The target is an MGMT family protein from Hyphomicrobiales, possibly a single domain of it.

Target sequence: MASEQTERMVRLLAYVARNKATITYGEFAGIVGGMIARGAGQKLTKELAPHCREQGLPPLWALVVNAGTGQSSDPEVTPADLAHCYSFKWKAPQD

Starting nanobody, numbered sequentially along the chain: QVKLQESGGGLVQPGGSLRLSCASSVPDFRLYNMGWYRQAPGKQRELVAGITSGGNTYYADSVKGRFTISRDDAKNTVFLQMNSLTTEDTAVYYCNAFRFTLRGILDYWGQGTQVTVSS

Here is the predicted structure of the unmutated complex.
Amino acid sequence: MASEQTERMVRLLAYVARNKATITYGEFAGIVGGMIARGAGQKLTKELAPHCREQGLPPLWALVVNAGTGQSSDPEVTPADLAHCYSFKWKAPQD
Amino acid sequence: QVKLQESGGGLVQPGGSLRLSCASSVPDFRLYNMGWYRQAPGKQRELVAGITSGGNTYYADSVKGRFTISRDDAKNTVFLQMNSLTTEDTAVYYCNAFRFTLRGILDYWGQGTQVTVSS
């Protein structure tokens, strides 16, 4: 079972994906809550990524970017990861 | 106060080209996700092309290879180069800027520019 914080991360990033956009670490941390921007990378790596793999979701962590560069701080993230998020068939919003 | 202003629309023959520009007064323009949408009469507005703050692009399948989005963060401007136009590209084209904040989404739209492809 995913934590409420993990579910908030998925819900927010699904919305970002549907809009073909990215969100900064600071924006992400502030909206999800329960973390600071510096800690968001660890939440993405340790909690969101395993959850996405288990659930068959696209690599949503790729959508979170550094405000200064506009790019993910994760060197393994590629433009193909963004394309996967953007092409994923999301269900209608439940909220 | 914040304005998005599109320009460059008009009448063009099939096979022709147009370049749309959108000048923006949003603060911190480089942090915005920018997009071009279009709406033809009787149809829903659709995202044609997007460009993220980091320069990653998205194109609708109907325009891939023909349209190119780009941005100039120093001039707070986003562009849409439209080549090989067909009558099916006829629509009002809208510029969009949005970003996420703690209070929600900042979401701005221009008034649109008409593109008409007709012989």

All structures and binding outcomes here come from computed models of the two proteins together, and none is measured.

Round 1. Binding after S53->N/Y58->Q is predicted to be much weaker than for the starting design, our first reference. In CDR2 of that design, S53 grazes target T22 and G70, while Y58 rests against target K20. The variant has no reliable docked arrangement. Glutamine may be a poor replacement for a ring lying along a lysine's hydrocarbon stem, but the two substitutions cannot be separated.

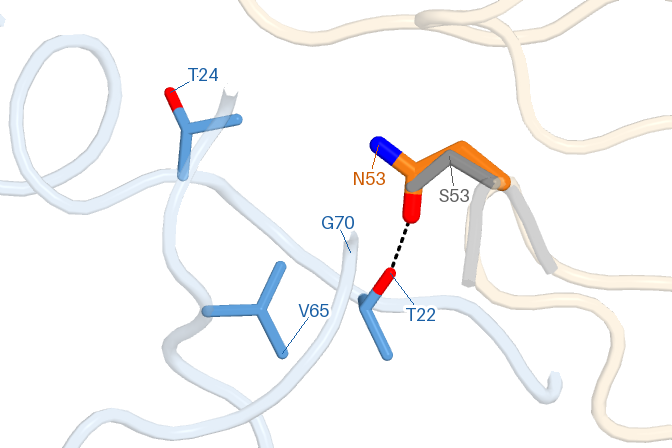
S53->N near target T22, V65 and G70, with the old side chain gray, the new one orange and target residues blue. These views use one predicted model apiece and draw its polar contacts as dashes; the text counts only contacts that most of the models share.

Round 2. The T52->S/Y58->I variant's computed affinity for the target decreases sharply. In the reference, T52 of CDR2 sits against target loop residues A21 and T22. Serine removes its methyl group, and isoleucine puts a branched chain in place of the ring beside target K20. The complex cannot be modelled with confidence, and either loss could be responsible.

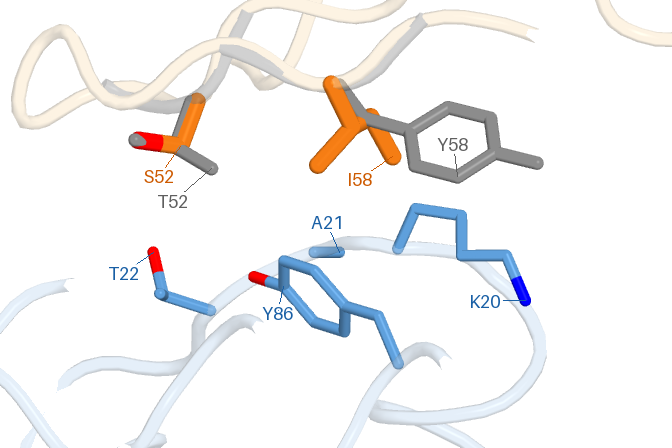
T52->S/Y58->I laid onto the reference pose, with target K20, A21, T22 and Y86.

Round 3. Predicted affinity for the Y58->T/T101->W variant goes down steeply. Threonine has less reach toward target K20 than tyrosine, and tryptophan adds bulk at a CDR3 position that only brushes target I31. No dependable pose emerges. Every variant so far has lost Y58, which suggests that it matters, though it has never changed alone.

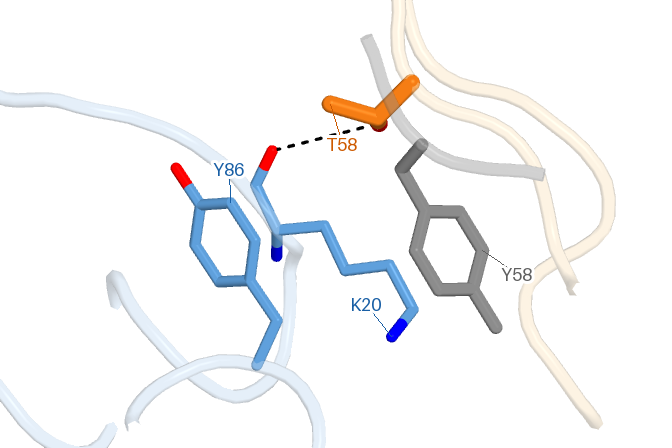
Y58->T beside target K20 and Y86.

Round 4. Assuming the binder acquires N33->L/F98->Y, the complex is expected to be far less stable. N33 in CDR1 touches target A21 and hydrogen-bonds to the backbone of target T22, a bond leucine's side chain cannot make. F98 in CDR3 lies against target N19 and A21, where an added hydroxyl might not fit. The variant's placement is too uncertain to check either idea.

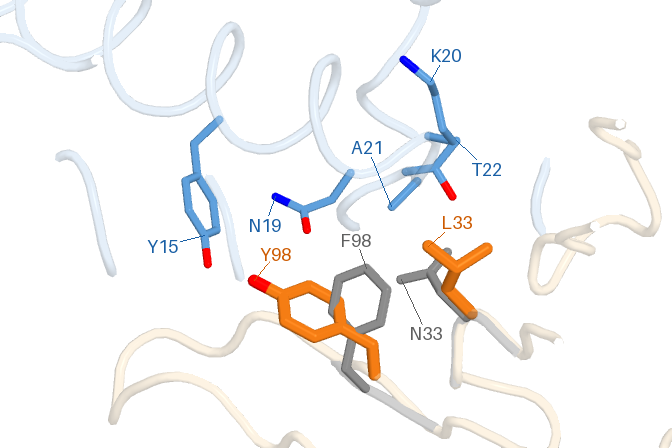
N33->L/F98->Y overlaid on the reference pose, with target Y15, N19, K20, A21 and T22.

Round 5. What N33->Q/F100->N produces in the model is much weaker binding. F100 in CDR3 covers target Y15, V16, I23 and E27, a largely nonpolar patch that a small, polar asparagine would probably fill poorly. Glutamine keeps the amide of N33 but extends it, perhaps beyond the bond to target T22. No credible complex forms.

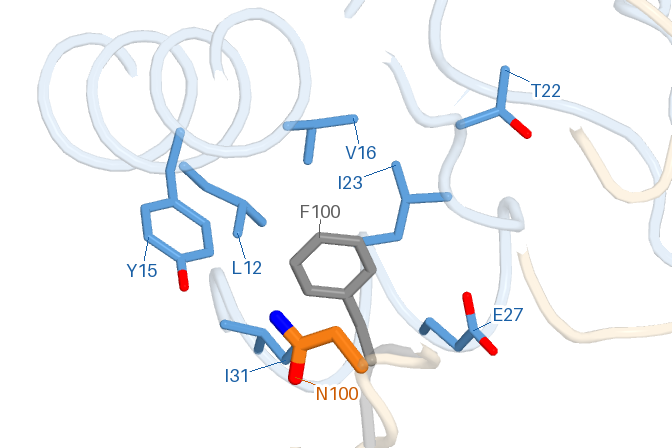
F100->N placed on the reference pose, among target Y15, V16, I23, E27 and I31.

Round 6. L31->V/F98->L in the binder: likely a far better binder than the reference, by prediction. V31 in CDR1 makes lighter contact with target A67 than leucine did, and L98 keeps target N19 but gives up A21. Elsewhere, the binder's F100 picks up target A21 and its Y58 reaches target Y86. The smaller side chains may let both rings settle closer, although neither substitution can take sole credit. This variant becomes the reference.

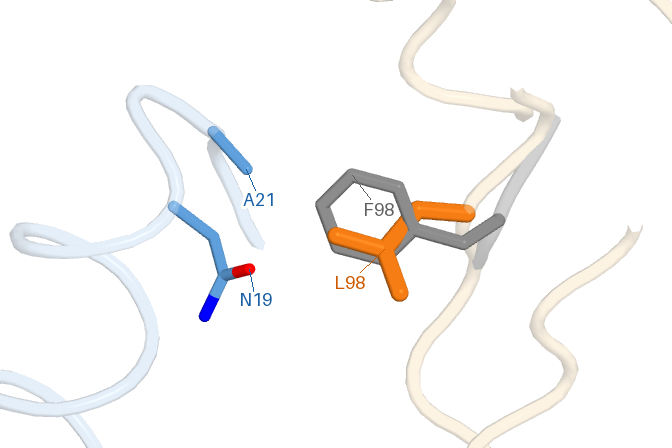
F98->L next to target N19 and A21.

Round 7. Binding after Y58->W/F100->N is predicted to be much weaker, and no trustworthy pose is found. In the reference, Y58 contacts target K20 and Y86, and F100 contacts target Y15, V16, A21 and I23. Losing that nonpolar coverage could explain the result by itself, as in round 5, so we learn little about tryptophan at 58.

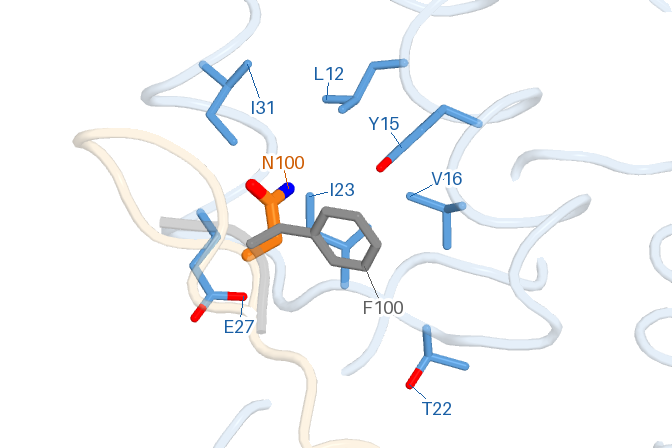
F100->N superimposed on the reference pose, with target Y15, V16, T22, I23 and E27.

Round 8. The R99->V/T101->V variant's modelled affinity decreases. R99 in CDR3 forms a salt bridge with E27 on a target helix, whereas the short, uncharged valine hardly reaches it. Position 101 still only skims target I31. The binder's F100 gains contact with target E27, but this apparently does not make up for the lost charge pair.

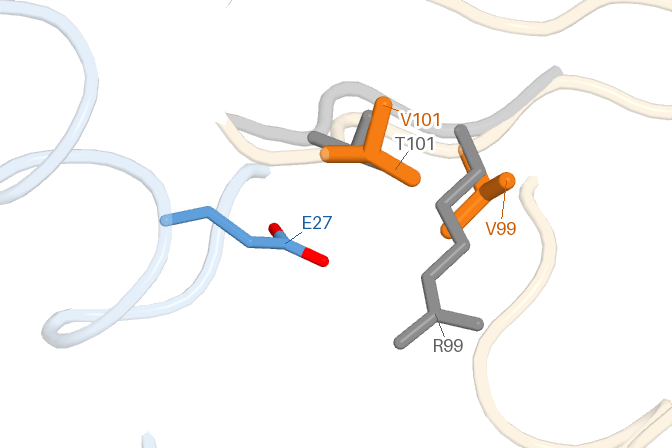
R99->V/T101->V with target E27.

Round 9. Predicted affinity for the G54->N/L102->G variant goes down sharply. G54 in CDR2 hydrogen-bonds through its backbone to target Q71, a close approach that may leave no room for a side chain. In CDR3, glycine removes the leucine resting on target G30 and could loosen the loop. The variant does not dock convincingly, so both explanations remain open.

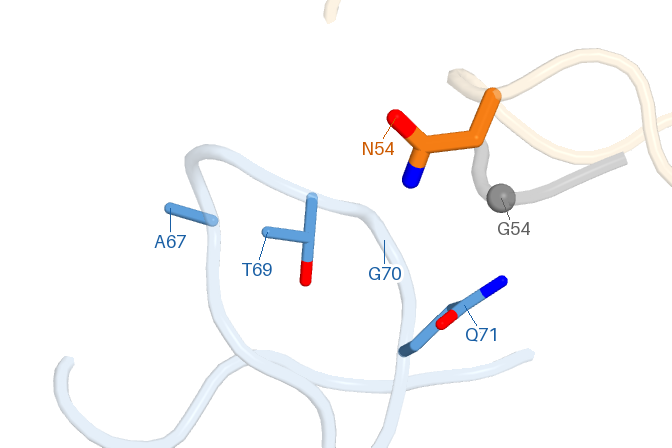
G54->N beside target A67, T69, G70 and Q71.

Round 10. Assuming the binder acquires N56->S/I105->F, the modelled complex will be far less stable. N56 in CDR2 leans on target L82, which the shorter serine scarcely touches. F105 in CDR3 meets target Y15, as isoleucine did. However, the binder's F100 trades target A21 for E27 and I31, and its L102 leaves target G30. The new ring may be displacing CDR3, in addition to the loss at 56.

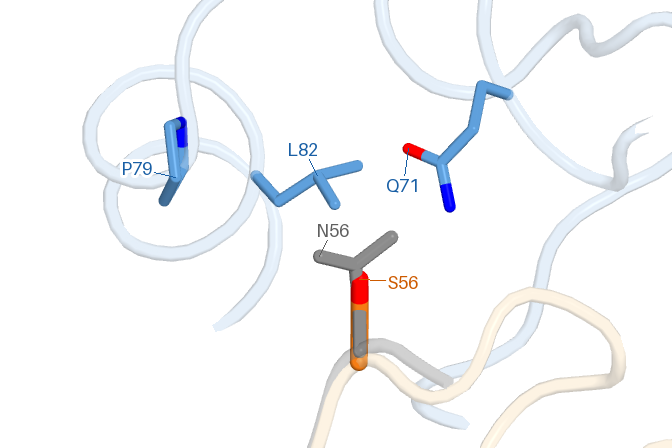
N56->S near target Q71, P79 and L82.

Round 11. What T52->I/N56->K produces is much weaker predicted binding. Isoleucine removes the hydroxyl of T52 and adds bulk against target A21 and T22, while lysine brings a long, charged chain to nonpolar target L82. The pose is unresolved. Together with round 2, this hints at a close fit around threonine, though neither round isolates it.

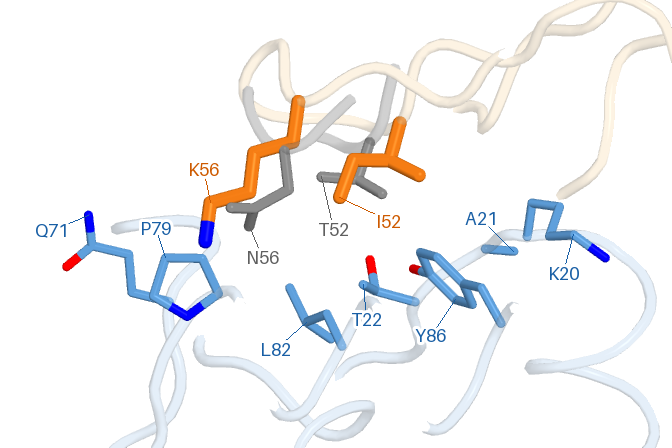
T52->I/N56->K with target K20, A21, T22, L82 and Y86.

Round 12. L98->Q/T101->F in the binder: likely a far poorer binder than the reference, according to the model. Q98 replaces nonpolar contact with target N19 by a hydrogen bond, and F101 makes only slight contact with target I31 despite its size. These contacts do not explain so large a drop. Possibly the new bond fails to repay the cost of stripping water from an amide.

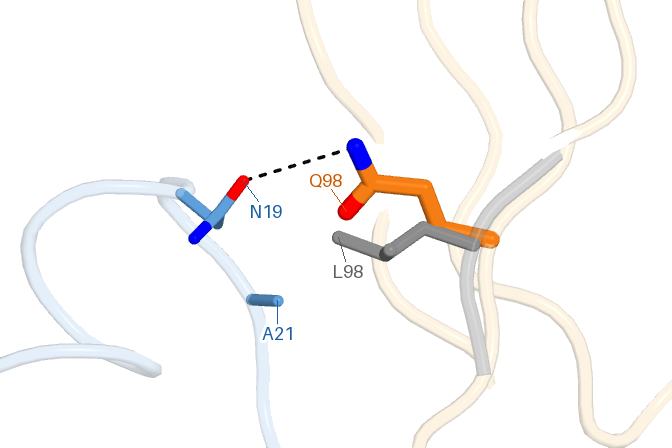
L98->Q beside target N19 and A21.

Round 13. Binding after R30->S/N56->V is predicted to be about the same, and the reference stays. R30 in CDR1 hydrogen-bonds to the backbone of target A67 and G68, while serine makes no lasting contact. V56 preserves the contact with target L82. Unless the two effects cancel, the arginine's bonds are dispensable and position 56 needs a compact side chain that reaches the leucine, with or without an amide.

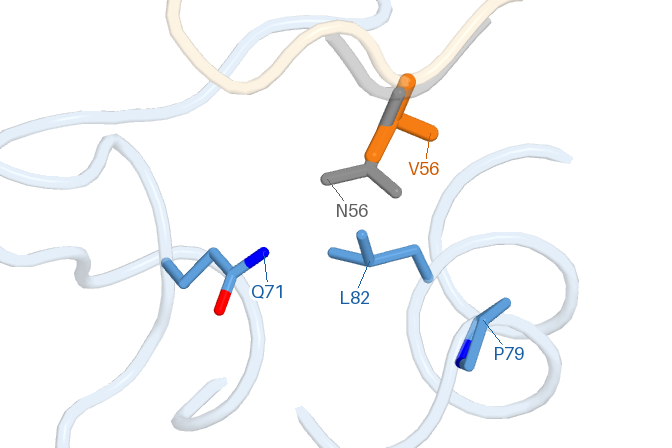
N56->V with target Q71, P79 and L82.

Round 14. The N33->S/S53->N variant's computed affinity decreases. S33 still touches target A21 but loses the hydrogen bond to target T22. N53 improves on serine's glancing contacts, sitting against target G70 and bonding to its backbone. Meanwhile, the binder's F100 loses target A21. The gain at 53 seems not to offset the losses around that target loop.

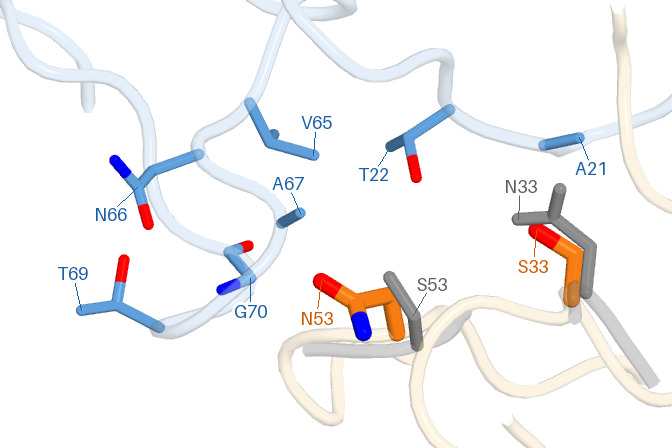
N33->S/S53->N with target A21, T22, V65 and G70.

Round 15. Predicted affinity for the L102->R/I105->M variant goes up. Both CDR3 positions keep their partners, R102 against target G30 and M105 against target Y15, so the contacts alone do not explain the gain. Arginine may suit the acidic neighborhood of target E27, and flexible methionine may fit the tyrosine more easily than a branched or aromatic side chain. Both substitutions enter the reference.

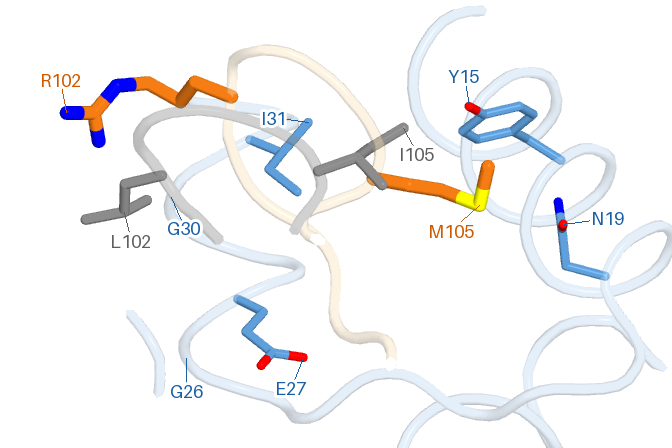
L102->R/I105->M with target Y15, N19, E27, G30 and I31.

Round 16. Assuming the binder acquires G54->R/R102->F, the complex is expected to be far less stable. A large side chain now occupies the position whose backbone bonds to target Q71, and a rigid ring replaces the arginine on target G30. No well-defined pose results. Crowding at 54 would fit round 9 too, but both rounds also change 102.

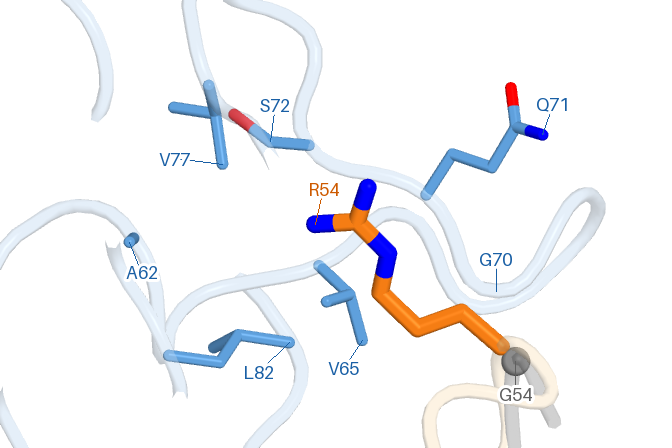
G54->R among target V65, G70, Q71, S72 and L82.

Round 17. What T101->S/D107->I produces is tighter predicted binding. S101 brushes target I31 just as threonine did, and CDR3 position 107 has no persistent target contact as either residue. The hydrogen bond from binder N33 to target T22 drops out in this comparison. The contacts do not account for the improvement, which might come from the shape or charge of CDR3. Both substitutions are kept.

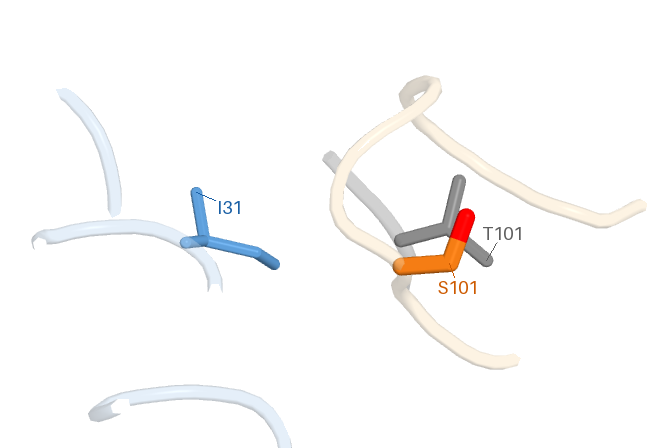
T101->S next to target I31.

The round 17 variant is the best design overall, predicted to bind far better than the start. It carries L31->V/F98->L/T101->S/L102->R/I105->M/D107->I. Its final model has a confident interface, in which R102 hydrogen-bonds to the backbone of target G30. The bond from N33 to target T22 is present here, so it may be borderline.

Final sequence: QVKLQESGGGLVQPGGSLRLSCASSVPDFRVYNMGWYRQAPGKQRELVAGITSGGNTYYADSVKGRFTISRDDAKNTVFLQMNSLTTEDTAVYYCNALRFSRRGMLIYWGQGTQVTVSS

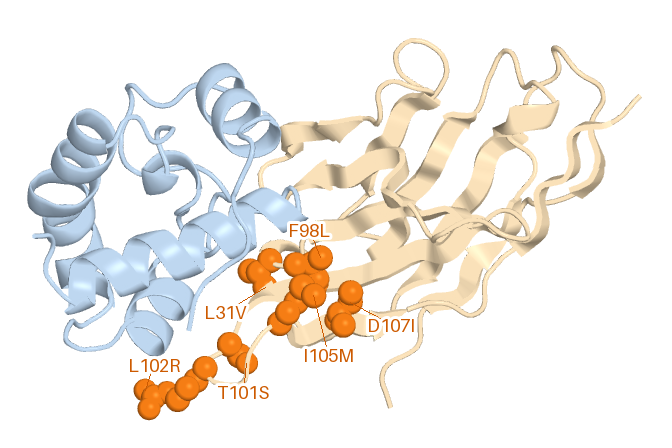
The final complex, with the target pale blue, the binder pale orange and side chains that differ from the start as orange spheres.

The predictions favor a binder that covers the target's Y15, V16, A21 and I23 with phenylalanine at 100, and pairs with target E27 through arginine at 99. Around that core, they favor flexible arginine at 102 for target G30, methionine at 105 for target Y15, and modest aliphatic residues at 31 and 98. The target loop from K20 to T22 is best met by the binder's Y58, framework L47, T52 and hydrogen-bonding N33. Glycine at 54 allows a backbone bond to target Q71, and asparagine or valine at 56 reaches target L82. Serine at 101 and isoleucine at 107 are favored together, while R30 appears optional.

The predictions disfavor replacing the rings at 58 and 100, losing the charge at 99, adding a side chain at 54, changing 33 or 52, and placing aromatic bulk at 101, 102 or 105. New hydrogen bonds at 53 and 98 do not rescue their variants. Because every round changes two residues, each preference for a single position remains an inference.